Interviewer: An arginine on one target helix is met by both helices of our 70-residue minibinder. The target is a phage gp6-like head-tail connector protein from Phyllobacteriaceae.

Its sequence is: MAVNLADLKAECRVLHSHEDTLLQRKLDTAKIFVESRIGQKLDEFEDGVPAPLDEAVLKVAAHLYEWRGVASETALTQIPEGFRALVNIYRKRPFA

The binder starts as: SIKDIIELIIAVIKLIKQVIKEIPKNPDKREELIQELKQYLSLLAELISDLIKAVKEARKKKKGGGKNHQ

Modelled complex:
Amino acid sequence: MAVNLADLKAECRVLHSHEDTLLQRKLDTAKIFVESRIGQKLDEFEDGVPAPLDEAVLKVAAHLYEWRGVASETALTQIPEGFRALVNIYRKRPFA
Amino acid sequence: SIKDIIELIIAVIKLIKQVIKEIPKNPDKREELIQELKQYLSLLAELISDLIKAVKEARKKKKGGGKNHQ
């Protein structure tokens, strides 16, 4: 796992540990979301997760944490547009 | 792949089960946990839609063979 809980806590500027379970769930969710968009599991990259995908996971997780009290529909639809560009580069659809 | 989508669906279901167990344990965070649950249900619905599309495409390739459709 390239992005870890400490990385997410740094991104969100969380200095305590009493939300670690919540933050870990947001990280897990972000990984699933990125994997669903690229069409493959992050652990399938032989040379490790590419840095742009690590950044995408981190940004999605931080976004989900920041918006954690908002309706799920709003949180997921407001993911930044730059995320889409990063993910599309790694989408598993070789075009002939 | 279809297998990867199914694995992601299973992972989301595990997260849903985890949150459901936490709601009665954390009454002071009930609303926040319910919103988290709604997020996972939305993601699950999206993954199920992706699965249906992938299955339909796989069925078209198997049935069509490239011969019967324009």

How do they fit together?

Designer: All the structures and binding outcomes here are computed predictions, with nothing measured. That arginine, R25, forms salt bridges with binder E22 and E36 and a hydrogen bond with binder Q18. Farther along, target I32 lies against binder L8, A11, V12 and L43. Each round is compared with the best design so far, the template.

Interviewer: How would you characterise the impact of L8Q in helix 1, with L33N in helix 2, on the bound state?

Designer: It is predicted to be essentially unaltered. L8 rests against target I32, E35, S36 and K41, which glutamine only grazes, and position 33 hardly reaches target R25 either way. Binder Q18 and V19 also lose contacts with R25, so the contacts don't explain the tolerance. The template stays.

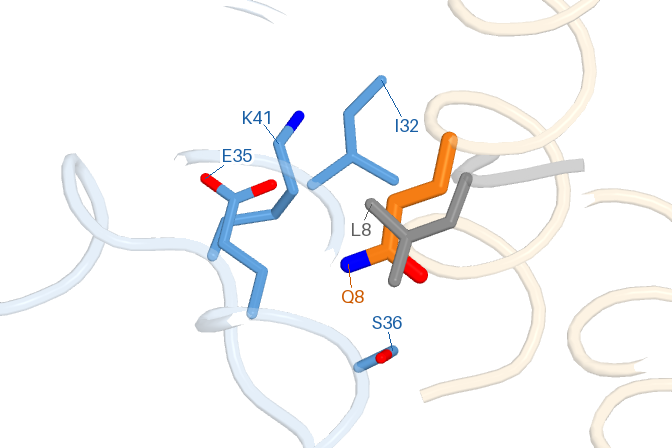
L8Q beside target I32, E35, S36 and K41, with the old side chain gray, the new one orange and target residues blue. The close-ups each come from a single predicted structure, whose polar contacts are dashed; a bond that most other predictions lack is treated as absent in the text.

Interviewer: What happens to affinity when Q39M is introduced into helix 2?

Designer: Predicted affinity rises. Glutamine touches target S72 and makes a backbone hydrogen bond to it, whereas methionine settles against target L64 and L76. A flexible nonpolar chain probably suits those leucines well enough to outweigh losing that bond and the contact between binder L43 and target I32. M39 joins the template.

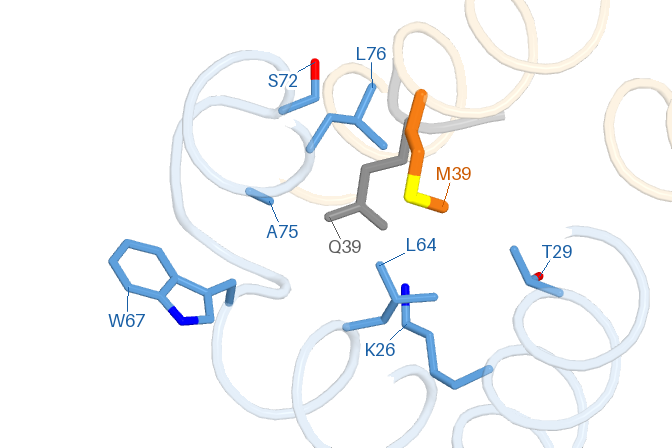
Q39M among target T29, L64, S72 and L76.

Interviewer: True or false: compared with the template, D4N with E46M changes binding very little.

Designer: False; modelled binding improves. In helix 1, D4 touches target K41 but sits near the like charge of target E44, to which neutral asparagine hydrogen-bonds. In helix 2, position 46 trades a salt bridge with target R37 for nonpolar contact with target F33. Either change could be responsible, and both are carried forward.

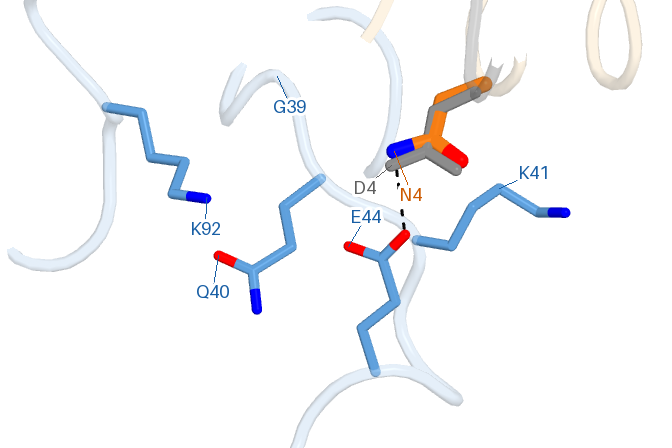
D4N near target K41 and E44.

Interviewer: Does the variant with N4D, Q18E, R30D and M46E weaken or strengthen the association?

Designer: It weakens it in the prediction, so the template stands. Positions 4 and 46 revert, restoring the like charge near target E44 and exchanging target F33 for the R37 salt bridge. In helix 1, E18 loses glutamine's hydrogen bond to target R25, while position 30 has no lasting contact in either form. The blame can't be divided among them.

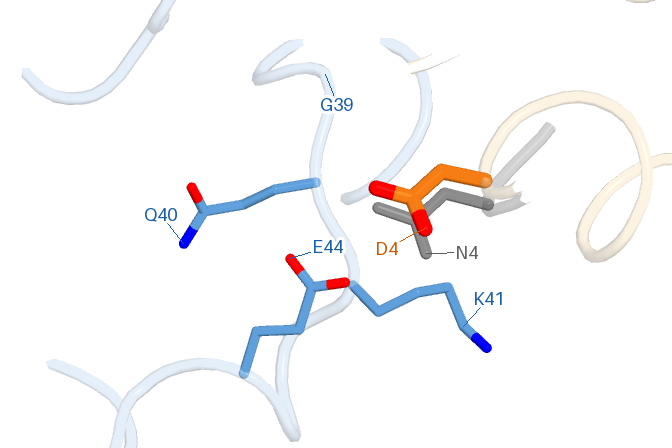
N4D near target Q40, K41 and E44.

Interviewer: If you tried Q18E, D28G, K38I and M46E, what would you anticipate?

Designer: A large decline in predicted binding. Despite its complementary charge, E18 only brushes target R25, and binder E36 stops lying against that arginine. E46 again gives up target F33 for R37. I38 in helix 2 gains contact with target S72, and binder loop position 28 stays off the interface. The losses at R25 and F33 are plausible causes, though neither is isolated. Nothing is kept.

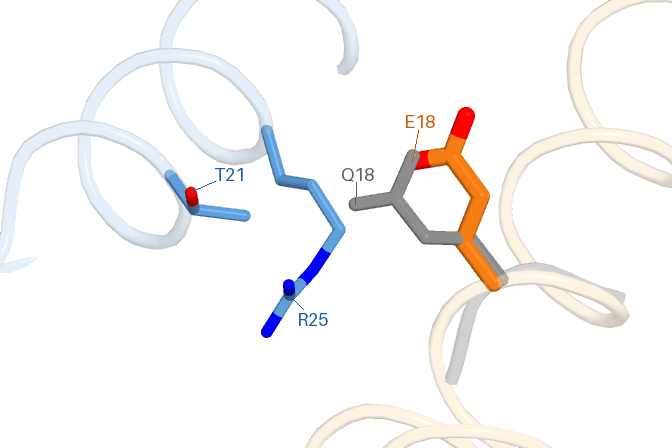
Q18E beside target T21 and R25.

Interviewer: How does L15A, in helix 1, affect the bound state?

Designer: It is predicted to be strongly destabilised. In the template, L15 lies against target R25 and D28; with alanine, no reliable bound arrangement emerges. Even charged residues have carbon stretches that a leucine can cover, and alanine is probably too short to do so. L15 stays.

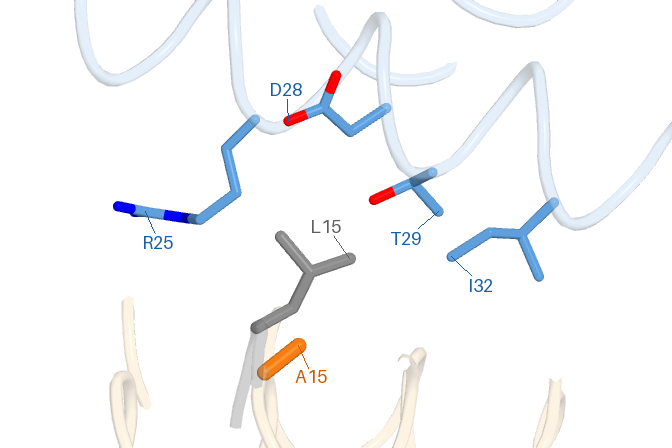
L15A facing target R25, D28, T29 and I32.

Interviewer: What does S1L, at the binder's N-terminus, do to affinity?

Designer: Computed affinity falls sharply. Both residues merely skim target G39, so the local contacts offer no explanation. Farther away, binder L15 loses target D28 and binder Q18 loses its hydrogen bond to target R25, which may mean that helix 1 shifts. The template keeps serine.

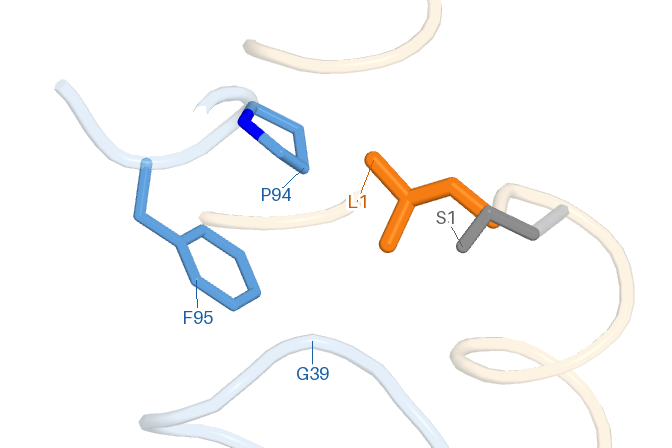
S1L near target G39, P94 and F95.

Interviewer: True or false: L8W makes little difference to binding.

Designer: False; predicted binding improves. Tryptophan retains leucine's contacts with target I32, E35, S36 and K41, extends to G39 and Q40, and hydrogen-bonds to E35. Binder E7 also settles against K41. A broad ring with a hydrogen-bond donor seems well suited to this partly polar patch. W8 enters the template.

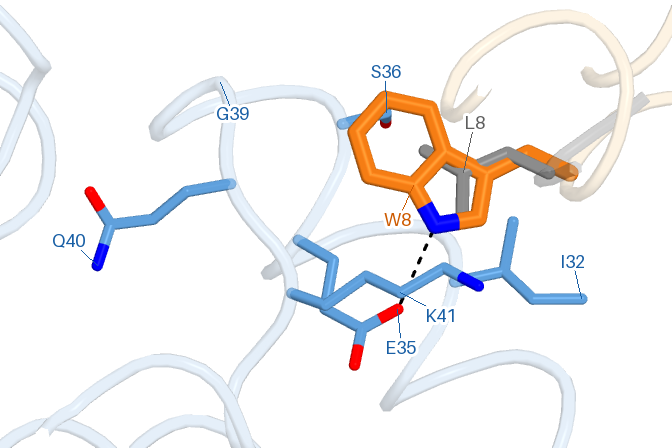
L8W among target I32, E35, S36, G39, Q40 and K41.

Interviewer: Do E36L and D50I, both in helix 2, weaken or strengthen the association?

Designer: They greatly weaken the modelled association, leaving no dependable placement for the binder. In the template, E36 forms salt bridges with target R25 and K26, and D50 with target R37. Nonpolar side chains cannot replace those charge pairs, which probably explains the result, though their separate importance is unknown. Both acids stay.

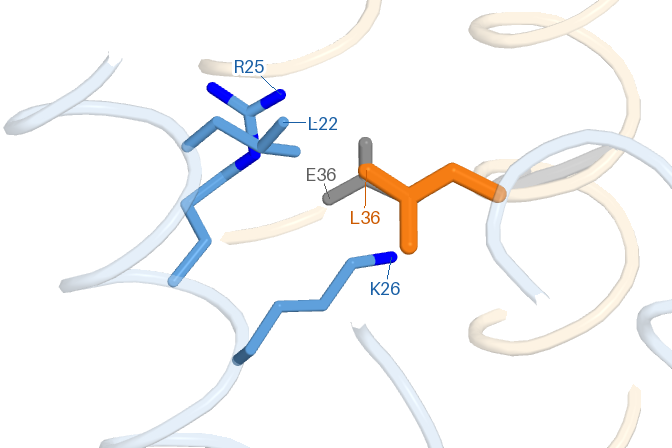
E36L near target L22, R25 and K26, with the variant laid onto the template's pose.

Interviewer: What would you anticipate from A11G in helix 1?

Designer: Essentially no change in predicted binding. Alanine's methyl group touches target I32, and glycine scarcely reaches it. That small contact appears dispensable, but removing it brings no gain, so the template keeps A11.

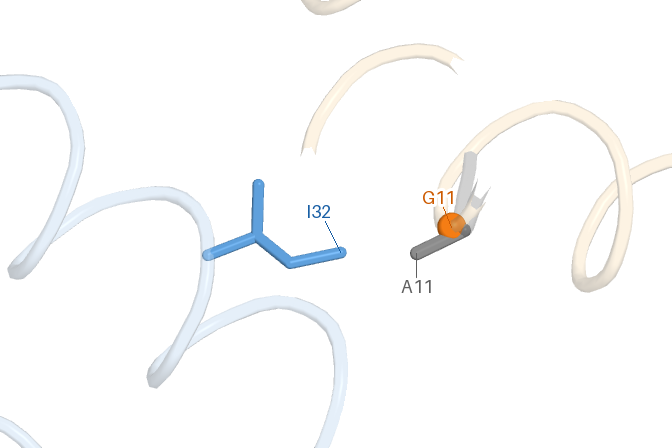
A11G beside target I32.

Interviewer: How would you characterise the bound state after W8A, Q18K, M46E and V55A?

Designer: It is heavily destabilised in the prediction. A8 keeps only a faint touch on target I32, K18 loses the hold on target R25, perhaps through charge repulsion, and E46 loses target F33 while pairing with R37. Position 55 in helix 2 is off the interface. Binder M39 also loses target T29 and S72, and binder D50 its salt bridge. With losses so widespread, no single change can be blamed, and none is kept.

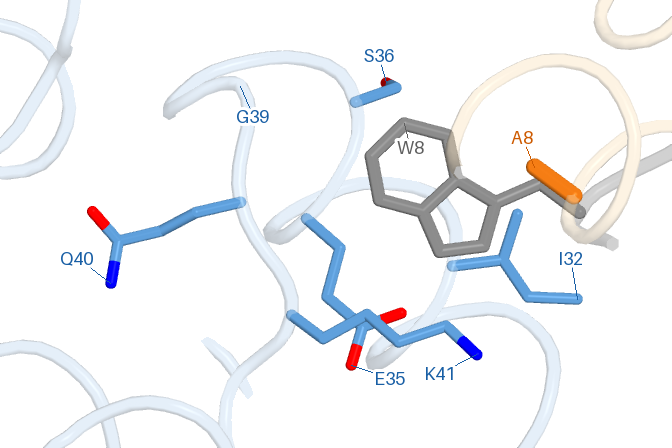
W8A facing target I32, E35, S36 and K41.

Interviewer: What happens to affinity with N4D, W8Q, Q18E and M46E?

Designer: Expected affinity drops steeply. Of tryptophan's target partners, Q8 retains only I32. D4 and E18 lose their hydrogen bonds to target E44 and R25. E46 leaves target F33 and pairs with R37 as binder D50 loses that pairing, so the two acids may compete. A new contact between binder Q35 and target V70 apparently cannot compensate. The template is unchanged.

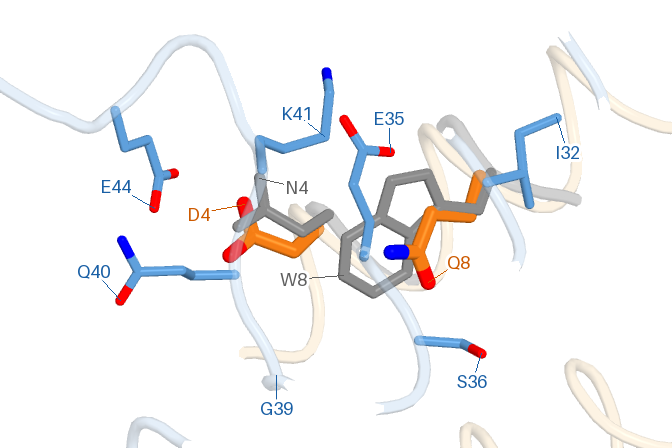
W8Q and N4D near target I32, E35, K41 and E44.

Interviewer: True or false: N4D alone changes binding very little.

Designer: True, as modelled. Aspartate still rests on target K41, although the hydrogen bond to target E44 gives way to neighbouring like charges and binder W8 loses target Q40. This suggests that E46M supplies more of the earlier joint gain than D4N, though the template has since acquired W8. N4 stays.

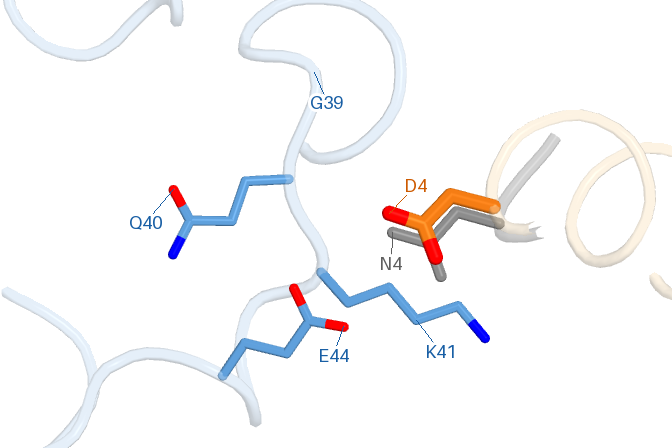
N4D beside target G39, Q40, K41 and E44.

Interviewer: Does combining W8D, K38W, M46I and L47Y strengthen or weaken the association?

Designer: It is predicted to weaken it severely, and no convincing complex forms. In the template, W8 covers the patch around target E35, and M46 lies against target F33 and R37, while binder K38 and L47 make little or no contact. Replacing the ring with a short acid near E35 is a plausible cause, but the three helix 2 changes could also contribute. All are dropped.

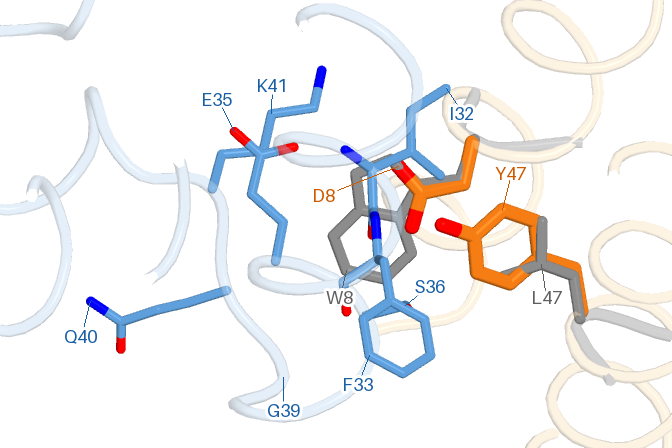
W8D and L47Y near target I32, F33, E35 and S36, with the variant laid onto the template's pose.

Interviewer: What outcome would you expect from A11G, L15V, V19L and E36W?

Designer: A large decline in computed binding, with no trustworthy bound structure. In the template, L15, V19 and E36 all touch target R25, and E36 supplies salt bridges too. Since A11G alone is tolerated, reshaping the arginine's surroundings and removing the acid is the likelier explanation. The template stands.

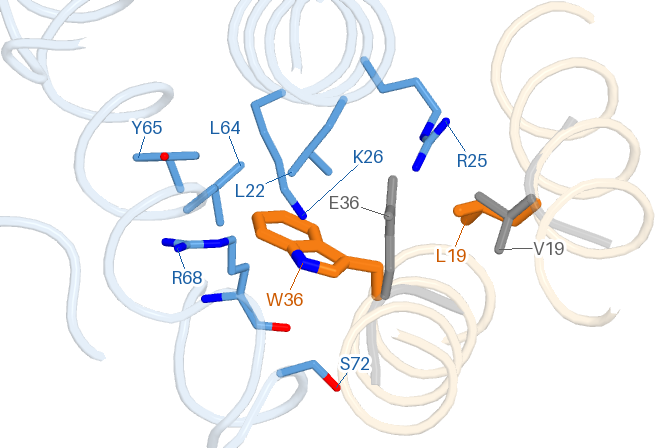
E36W and V19L around target L22, R25 and K26, with the variant laid onto the template's pose.

Interviewer: What is the impact of S1E, E7I, S42N and L43R on the bound state?

Designer: The modelled bound state is greatly destabilised, and the binder cannot be placed reliably. I7 cannot make E7's salt bridge with target K41, and R43 puts a charge where leucine meets the nonpolar target L76. Either could hurt. Binder S1 and S42 only graze the target, but S1L shows that such positions can matter. None is retained.

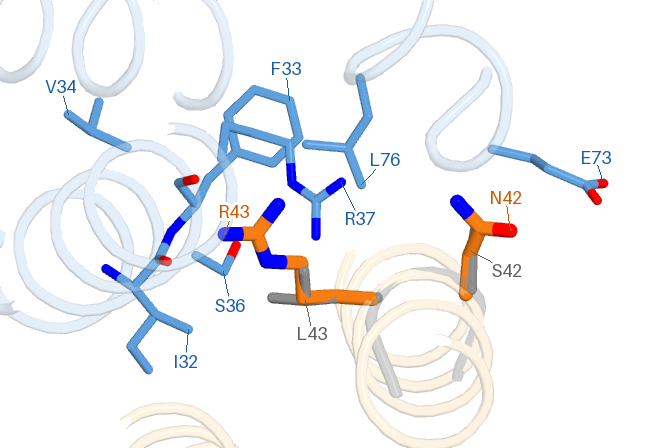
L43R and S42N near target F33, R37, E73 and L76, with the variant laid onto the template's pose.

Interviewer: What happens to affinity when the binder takes D28E, S42K, S49T and N68H?

Designer: Predicted affinity rises. In helix 2, S42 skims target E73, and lysine brushes target E73, L76 and T77. Binder loop positions 28 and 68 and helix position 49 have no persistent target contact before or after. A positive charge near E73 might help, but these faint contacts don't explain the gain or single out a change. All four are carried forward.

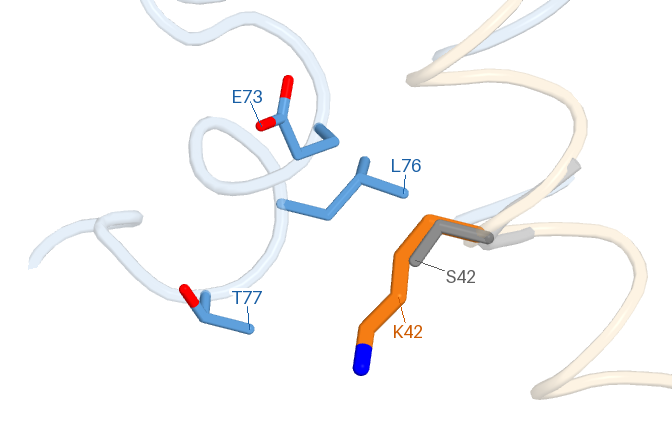
S42K beside target E73, L76 and T77.

Interviewer: Which design comes out best overall?

Designer: That one, which carries D4N, L8W, D28E, Q39M, S42K, E46M, S49T and N68H. It is predicted to bind far better than the starting design, with a confidently modelled interface.

Its sequence is: SIKNIIEWIIAVIKLIKQVIKEIPKNPEKREELIQELKMYLKLLAMLITDLIKAVKEARKKKKGGGKHHQ

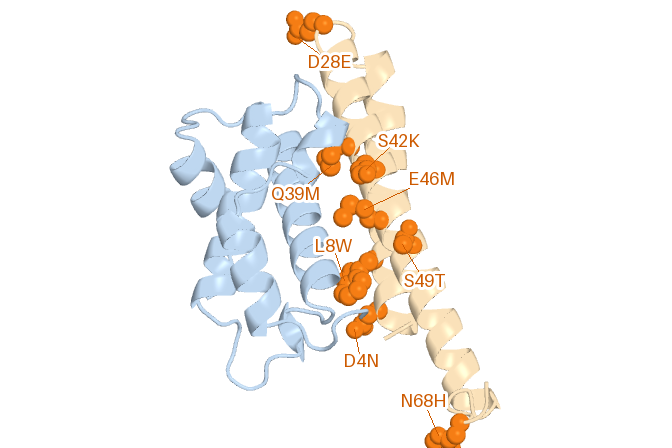
The whole final complex, with the target pale blue, the binder pale orange and side chains that differ from the start as orange spheres.

Interviewer: So what does this target want from a binder?

Designer: On helix 1, the predictions favor tryptophan at 8, spanning the target patch from I32 to K41, and leucine at 15, against target R25 and D28. On helix 2, they favor methionine at 39, reaching target L76. Each has the support of a single change.

Combined changes and contacts suggest the rest: nonpolar binder L43 and M46 facing target L76 and F33, binder Q18, V19, E22 and E36 surrounding target R25, and acids at binder 7 and 50 pairing with target K41 and R37. Binder positions 4 and 11 tolerate the alternatives tried.

The predictions argue against alanine at 15 and leucine at 1. With less certainty about the individual changes, they also disfavor shrinking W8, putting a charge at 18, 43 or 46, and replacing the acids at 7, 36 and 50 with nonpolar side chains.